# Side-chain replacements in a minibinder for a Tannerella NigD-like protein

The target was a NigD-like OB domain-containing protein from Tannerella.

Target sequence: MKGMNKTMAWIAAALLLACTTSCLEGGSNSVESDTVGIIRRESKEGKMVMDNPFPYGPFYSPTLSKLNEGACVLVHFTLDRDAAENSSTVVRSRGYSTVTISAQAEVEKYRIARFSDPGAPDTGKVLKDEVPIKNPANLVRGYVRGYLFVEHVLNQPSDQRNEWYLTYNPDAKAQTYLGKRTYDIYLRTTKRTTGTKTAVDMAVNSAYFIKSYFEEIARKEKSSGNNEAFYVRFNYVSGFQNGKPVWSRIERAMPVQISDILSNKG

Starting minibinder: MSKKDKKELDRELKKLEKKLIEMYFENIKIQDKAYEIYGEVEKMEDEDEKKFLKKQIKILNKILDIAEKIIRTGIDILRLL

The predicted pose of the binder on its target:
Amino acid sequence: MKGMNKTMAWIAAALLLACTTSCLEGGSNSVESDTVGIIRRESKEGKMVMDNPFPYGPFYSPTLSKLNEGACVLVHFTLDRDAAENSSTVVRSRGYSTVTISAQAEVEKYRIARFSDPGAPDTGKVLKDEVPIKNPANLVRGYVRGYLFVEHVLNQPSDQRNEWYLTYNPDAKAQTYLGKRTYDIYLRTTKRTTGTKTAVDMAVNSAYFIKSYFEEIARKEKSSGNNEAFYVRFNYVSGFQNGKPVWSRIERAMPVQISDILSNKG
Amino acid sequence: MSKKDKKELDRELKKLEKKLIEMYFENIKIQDKAYEIYGEVEKMEDEDEKKFLKKQIKILNKILDIAEKIIRTGIDILRLL
Repeated sequence: MKGMNKTMAWIAAALLLACTTSCLEGGSNSVESDTVGIIRRESKEGKMVMDNPFPYGPFYSPTLSKLNEGACVLVHFTLDRDAAENSSTVVRSRGYSTVTISAQAEVEKYRIARFSDPGAPDTGKVLKDEVPIKNPANLVRGYVRGYLFVEHVLNQPSDQRNEWYLTYNPDAKAQTYLGKRTYDIYLRTTKRTTGTKTAVDMAVNSAYFIKSYFEEIARKEKSSGNNEAFYVRFNYVSGFQNGKPVWSRIERAMPVQISDILSNKG
Repeated sequence: MSKKDKKELDRELKKLEKKLIEMYFENIKIQDKAYEIYGEVEKMEDEDEKKFLKKQIKILNKILDIAEKIIRTGIDILRLL
């Protein structure tokens, strides 16, 4: 039976490689997708552009003019790379690609807090009006300009508003997970307003100012001889049992490159 | 090189960038699946096979990390062109 298990492992690896190879097929130079980002006023013409996390560069669309500088947003966009305004010369000169935005919404901003901060929720207790979080496939949407964008999946009325909490233990040591120096952060939510509609599974996006936390960890890691990366893993309240929260974990840890964090001091 | 040739080269480079971005996202999905499989291997009772499979998945994960860096660098280079 050991030979059959090894064979299945190699078949799985071959299938994974085939999936990456299939991404090389030709297609249109247009993409339609969702992304998150932060609005800035660009210096040449004063246009509102959106700074996006990797792999997208900055976006412009006329609809962004309605937003204030510093707003965190979620957009549904179409990027036509064959359009004249998106030639490599024009994009390099302007510092942005031009997109069509068919939907945009502001993303609520928070900040990461220490367990010891005033008002930080006790990880051992259920919070008043706490809502359990479902495990989304792509929890982390990206990091840009100090903000970590997170997608949360909940079963709740679509008109319900929540309060979100992201916390960490300032005294925690790195754990080794898959050979990676890993730190835990903790996510939970409470109902702020009661919705009136039928509960559905819905995705909600939020942004957390996390720059000082990443800098704190990066300095500790560098001082201990790590110049490469550390990893951050989400824990979230997925339910309640015996009057206590049930903490679940996102298996994939997010890499944070130490050089990227420490070189961006400003 | 003619204006038409430069426009066609630019279009082909944009097509390559689009493909690299697609590969970036697929690599992330494969990393997620590798982590999921690792969690299932942790539940195995056969300690020798568990140890072997954990080692193979760690190697795969390192390969996927390297691929991510290569794809990221390729996208960055294409944007300079």

Every gain, loss and neutral effect described here, like every structure, was estimated by computation rather than measured.

Round 1. I30→F + A34→T + N61→S was superior to the starting design by the score. In the binder's first helix, I30 had made no lasting contact, whereas the larger F30 reached target L15 and A18, and T34 just brushed target L178. In the second helix, S61 kept the asparagine's hydrogen bond to target K180 and also rested against L178. Added nonpolar contact may explain the gain, though no single replacement could be credited. All three entered the baseline.

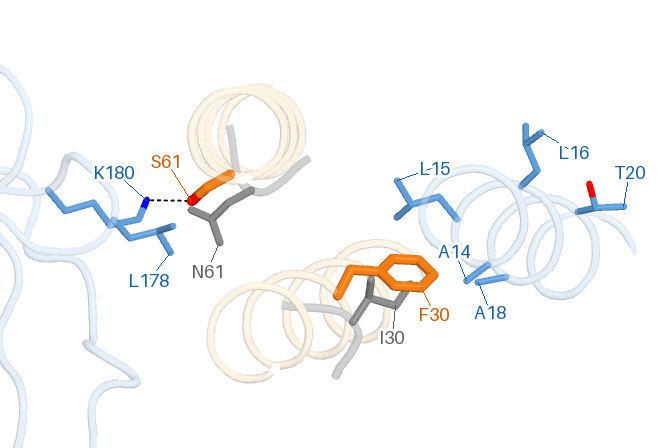
I30→F and N61→S near target L15, A18, L178 and K180, with old side chains in gray, new ones in orange and target residues in blue. Here and below, any dashes link polar atoms that lie close in one sampled model; only those that persist from model to model count as bonds in the text.

Round 2. K14→Q + L60→M + K69→Q left predicted affinity about level. Q14 stayed against target R81 and added hydrogen bonds to it and to the backbone of target N86. Q69, being uncharged, gave up the lysine's salt bridge with target E228, and binder position 60 remained marginal to the interface. The polar gains and losses may have cancelled, and the baseline was kept.

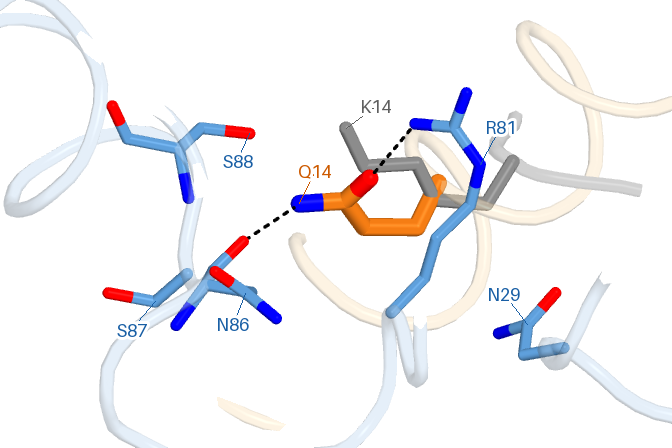
K14→Q with target N29, R81 and N86 to S88.

Round 3. With D10→F + F30→I + Y38→F, predicted affinity was lower. Binder D10 had hydrogen-bonded to both the side chain and backbone of target S88; phenylalanine's ring cannot do this, and it found no other partner. I30 lost the contacts with target L15 and A18, while F38 lay against target Y177 and L178 just as the tyrosine had. Positions 10 and 30 were therefore the likelier causes, and the set was dropped.

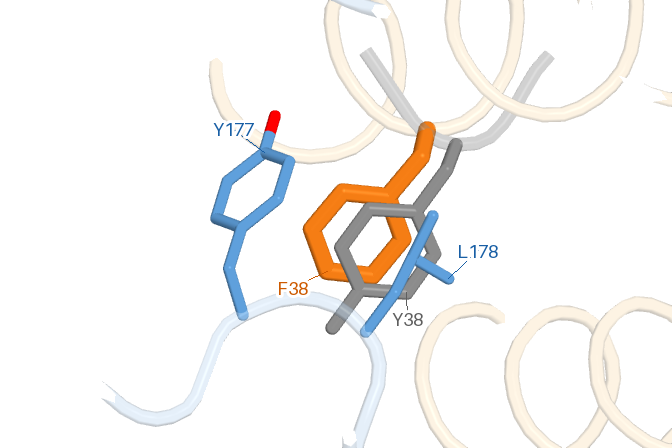
Y38→F beside target Y177 and L178.

Round 4. K14→T + K58→I was expected to help. T14 kept the contact with target R81, removed a positive charge from beside that arginine and formed a hydrogen bond to target N29. In the second helix, K58 had touched target L178, and I58 covered both L178 and G179. A branched hydrocarbon side chain plausibly suits this leucine-bearing loop better than a charged one. The pair joined the baseline.

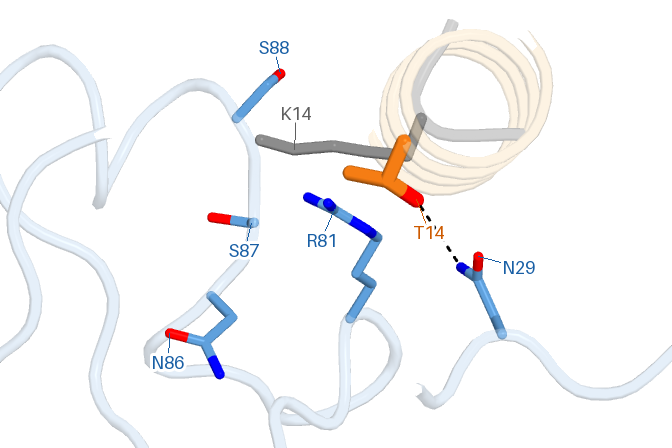
K14→T with target N29, R81 and N86 to S88.

Round 5. T14→K + R72→M made no appreciable difference to the score. The restored lysine traded the hydrogen bond to target N29 for one to the backbone of target N86, and M72 leaned on target F54 as the arginine had. This hinted that I58 mattered more than T14 in round 4, although M72 could have masked a loss. The baseline stood.

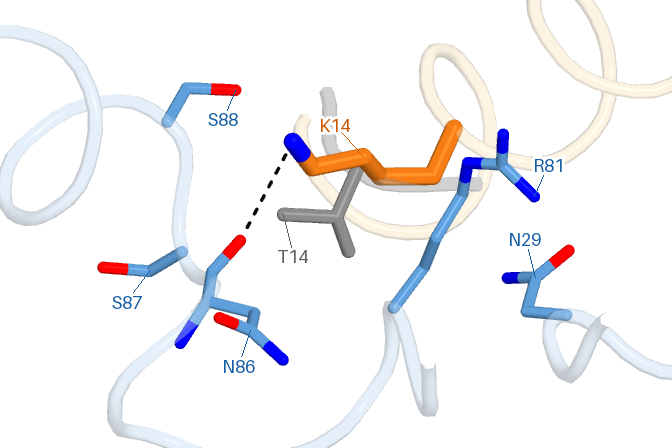
T14→K with target N29, R81 and N86 to S88.

Round 6. T14→E + I75→F proved inferior by the score. E14 left target N29 and R81 and bonded to the backbone of target S88, while binder D10 lost its hydrogen bonds to that serine and picked up one to target T89. The two acidic side chains may have competed for the same spot. F75 extended the contact from target F54 to P55, so the second helix showed no obvious loss. Neither replacement was kept.

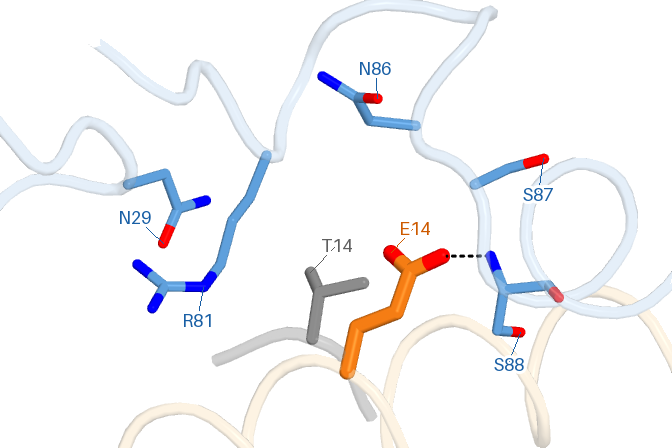
T14→E with target N29, R81 and N86 to S88.

Round 7. D10→T + K19→L + Y24→F was expected to hurt. T10 only grazed target S88, in place of the aspartate's hydrogen bonds to S88 and T89. L19 could not reproduce the lysine's bonds to the backbone of target S22 and E25. F24 still sat against target F54 and P55, so the lost polar contacts seemed more important than the missing tyrosine hydroxyl. The baseline was unchanged.

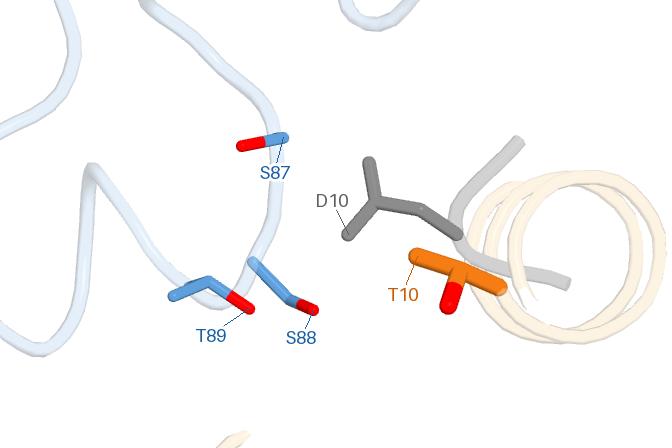
D10→T next to target S87, S88 and T89.

Round 8. Predicted affinity held steady with T14→N + I21→M + F52→M. N14 hydrogen-bonded to the backbone of target R81 instead of to target N29, and M21 covered target P55 and Y56 as the isoleucine had. M52 lost the contact with target N5, at no evident cost. Binder position 14 appeared to accept several polar side chains, each finding its own partner. None of the three was adopted.

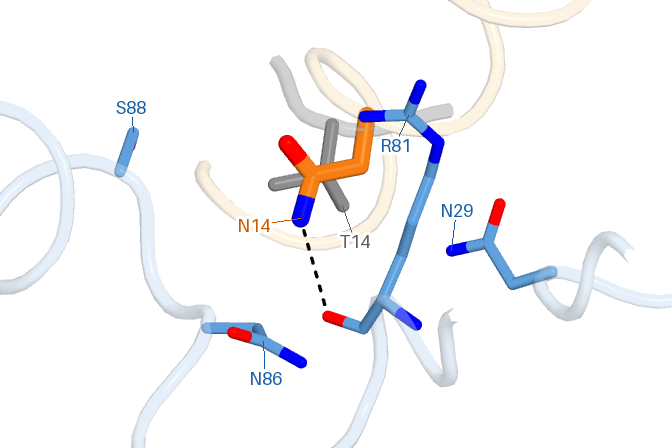
T14→N with target N29, R81, N86 and S88.

Round 9. F30→I + I75→S gave a lower predicted affinity. I30 touched target A18 but no longer L15. S75 remained next to target F54, though a small polar side chain offers an aromatic ring little nonpolar surface. This was another decline involving the removal of F30, but again a second position could have been responsible. The pair was set aside.

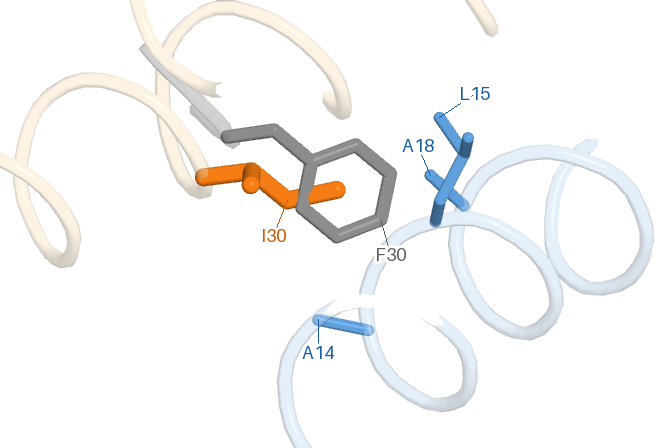
F30→I near target A14, L15 and A18.

Round 10. D10→I + Y35→H + R79→K was far inferior by the score. The binder shifted on the target, and I10, unable to hydrogen-bond through its side chain, kept only a faint contact with target S88. Binder Y35 had lain among target Y177, L178, K180, E251 and R252; the smaller, more polar H35 lost K180 and E251, while reaching target A253. K79 preserved the hydrogen bond to the backbone of target P55. Disturbing two widely separated anchors together may explain the size of the drop. The baseline was retained.

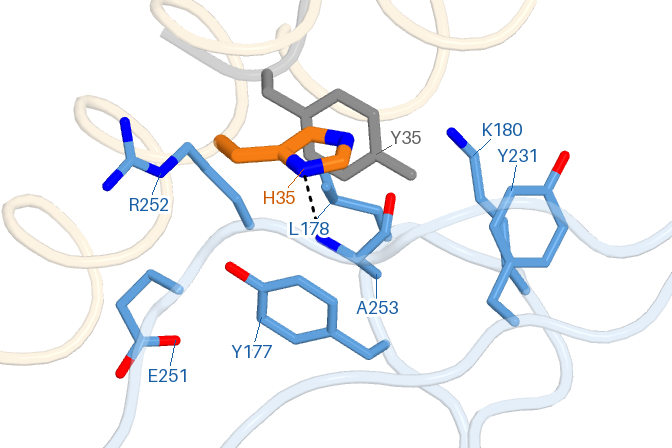
Y35→H among target Y177, L178, K180, Y231 and E251 to A253.

Round 11. R11→K + D32→G was neutral by the score. K11 lost the arginine's salt bridge with target D82, and G32 lost the aspartate's with target R252. The backbone of binder I28 gained a hydrogen bond to R252, perhaps compensating in part. Neither salt bridge appeared essential, possibly because charge pairs must compete with water. The baseline stayed as it was.

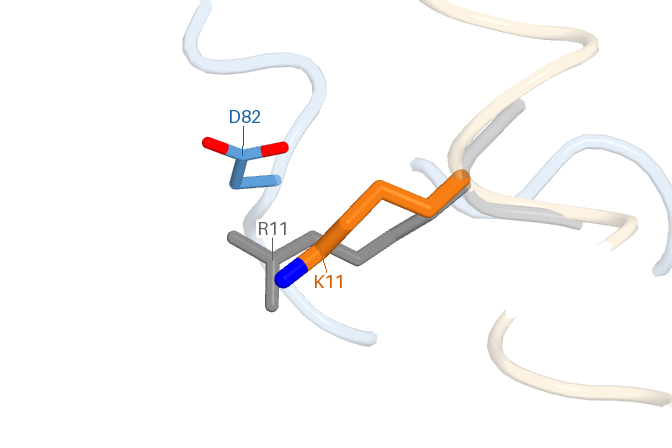
R11→K beside target D82.

Round 12. Predicted affinity fell with E17→Q + Y35→W + F52→L. Q17 lacked the charge for the salt bridge with target R81, and L52 lost target N5. The bulkier W35 gained target Y231 and A253 but lost E251, and binder E40 ended up near that like-charged glutamate. The lost salt bridge, the repulsion or the fit of the larger ring could each have contributed. The set was discarded.

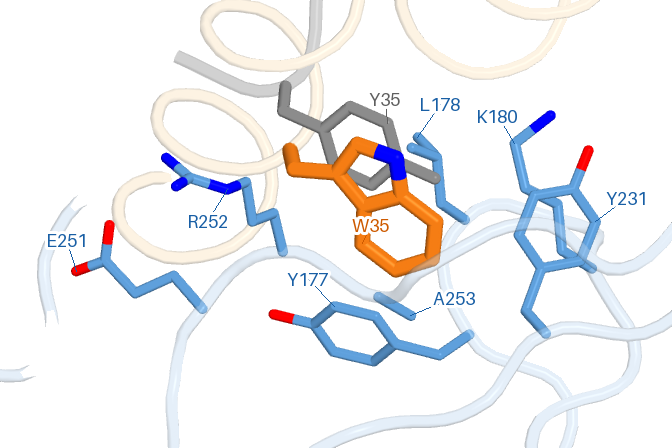
Y35→W among target Y177, L178, K180, Y231 and E251 to A253.

Round 13. F25→W + G39→W + L60→V was inferior to the baseline by the score. Binder F25 had rested on both target P55 and Y56, but W25 held only P55. W39 merely skimmed target Y177, R249 and E251, and the shorter V60 lost target M8 and I11. Neither tryptophan turned its extra bulk into close contact, and nothing was carried forward.

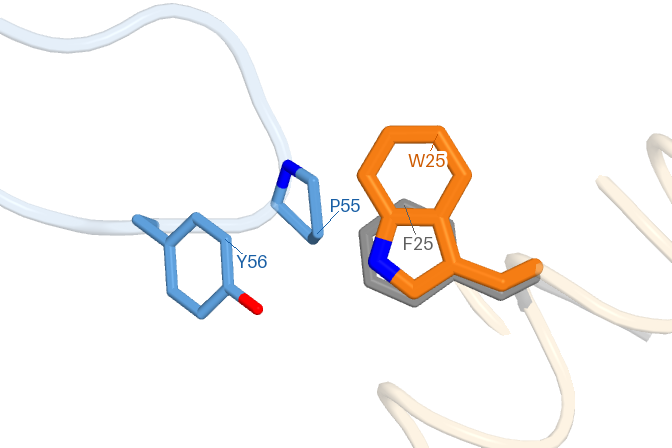
F25→W beside target P55 and Y56.

Round 14. T34→I + R72→I was expected neither to help nor to hurt. I34 made fuller contact with target L178 than the threonine had, and I72 stayed against target F54. Together with round 5, this suggested that F54 could be served by the hydrocarbon portion of several side chains at binder position 72. The baseline did not change.

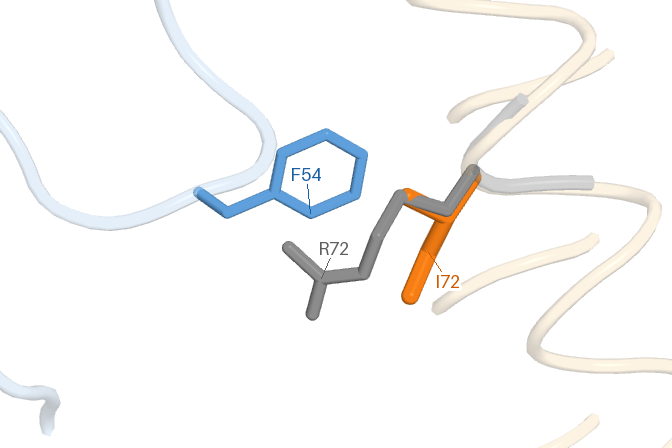
R72→I beside target F54.

Round 15. For K15→R + E68→K + G74→I, predicted affinity was higher. K15 had hardly reached target N29, whereas R15 lay against it and hydrogen-bonded to the backbone of target G27, a natural role for arginine's long, donor-rich side chain. K68 came only lightly against target P255, and I74 made no lasting target contact. Replacing glycine might have steadied the second helix, but the contacts could not show that or apportion the gain. All three passed into the baseline.

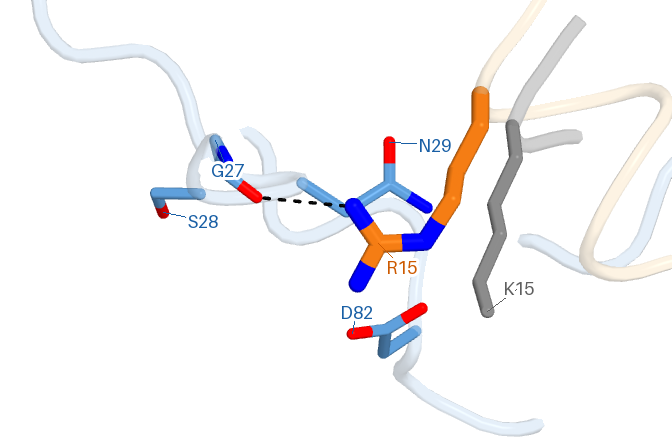
K15→R with target G27, S28, N29 and D82.

Round 16. R11→K + I75→V + L81→V scored about the same as the baseline. K11 again lost the salt bridge with target D82, and V75 still met target F54. V81, at the binder's C-terminus, kept the hydrogen bond to target R92, which used the binder's backbone and so needed no particular side chain. Binder R15 lost its bond to target G27, casting some doubt on that bond's importance. These replacements were not kept.

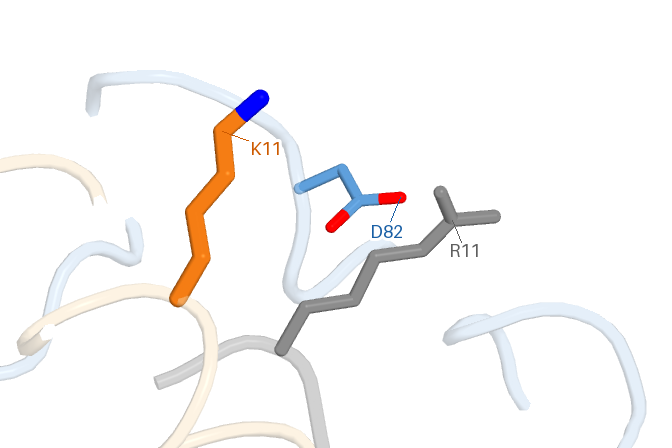
R11→K beside target D82.

The best design came from round 15 and carried K14→T + K15→R + I30→F + A34→T + K58→I + N61→S + E68→K + G74→I. It was far superior to the start by the score, and its interface was predicted with confidence.

Final minibinder: MSKKDKKELDRELTRLEKKLIEMYFENIKFQDKTYEIYGEVEKMEDEDEKKFLKKQIIILSKILDIAKKIIRTIIDILRLL

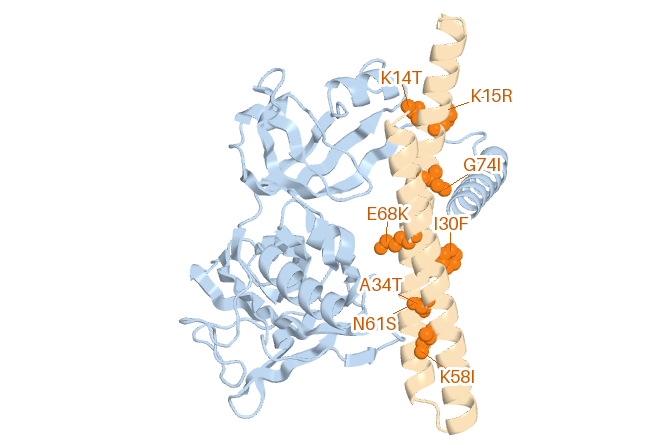
The whole final complex, with the target in pale blue, the binder in pale orange and side chains that differ from the start as orange spheres.

The predictions favored a binder that combined two largely nonpolar patches with a polar one, although every round changed several positions and so individual roles remained inferences. Around target Y177 to K180, they favored binder Y35, an aromatic at 38 and isoleucine at 58, with S61 and D65 supplying polar partners for K180. Target F54, P55 and Y56 were covered by nonpolar side chains at binder positions 21 and 75 and aromatics at 24 and 25, while position 72 was permissive. Phenylalanine was also favored at binder position 30, though it made no lasting target contact in the final model.

At the polar patch, the predictions favored binder D10 against target S88 and T89, E17 against target R81, and R15 and K18 along target G27 to S30. Binder position 14 tolerated threonine, lysine, glutamine and asparagine, and the salt bridges from binder R11 and D32 appeared dispensable. The replacements to avoid, on the evidence of the rounds that lowered predicted affinity, were chiefly any loss of aspartate at 10, glutamate at 14, tryptophan at 25, histidine or tryptophan at 35, and serine at 75.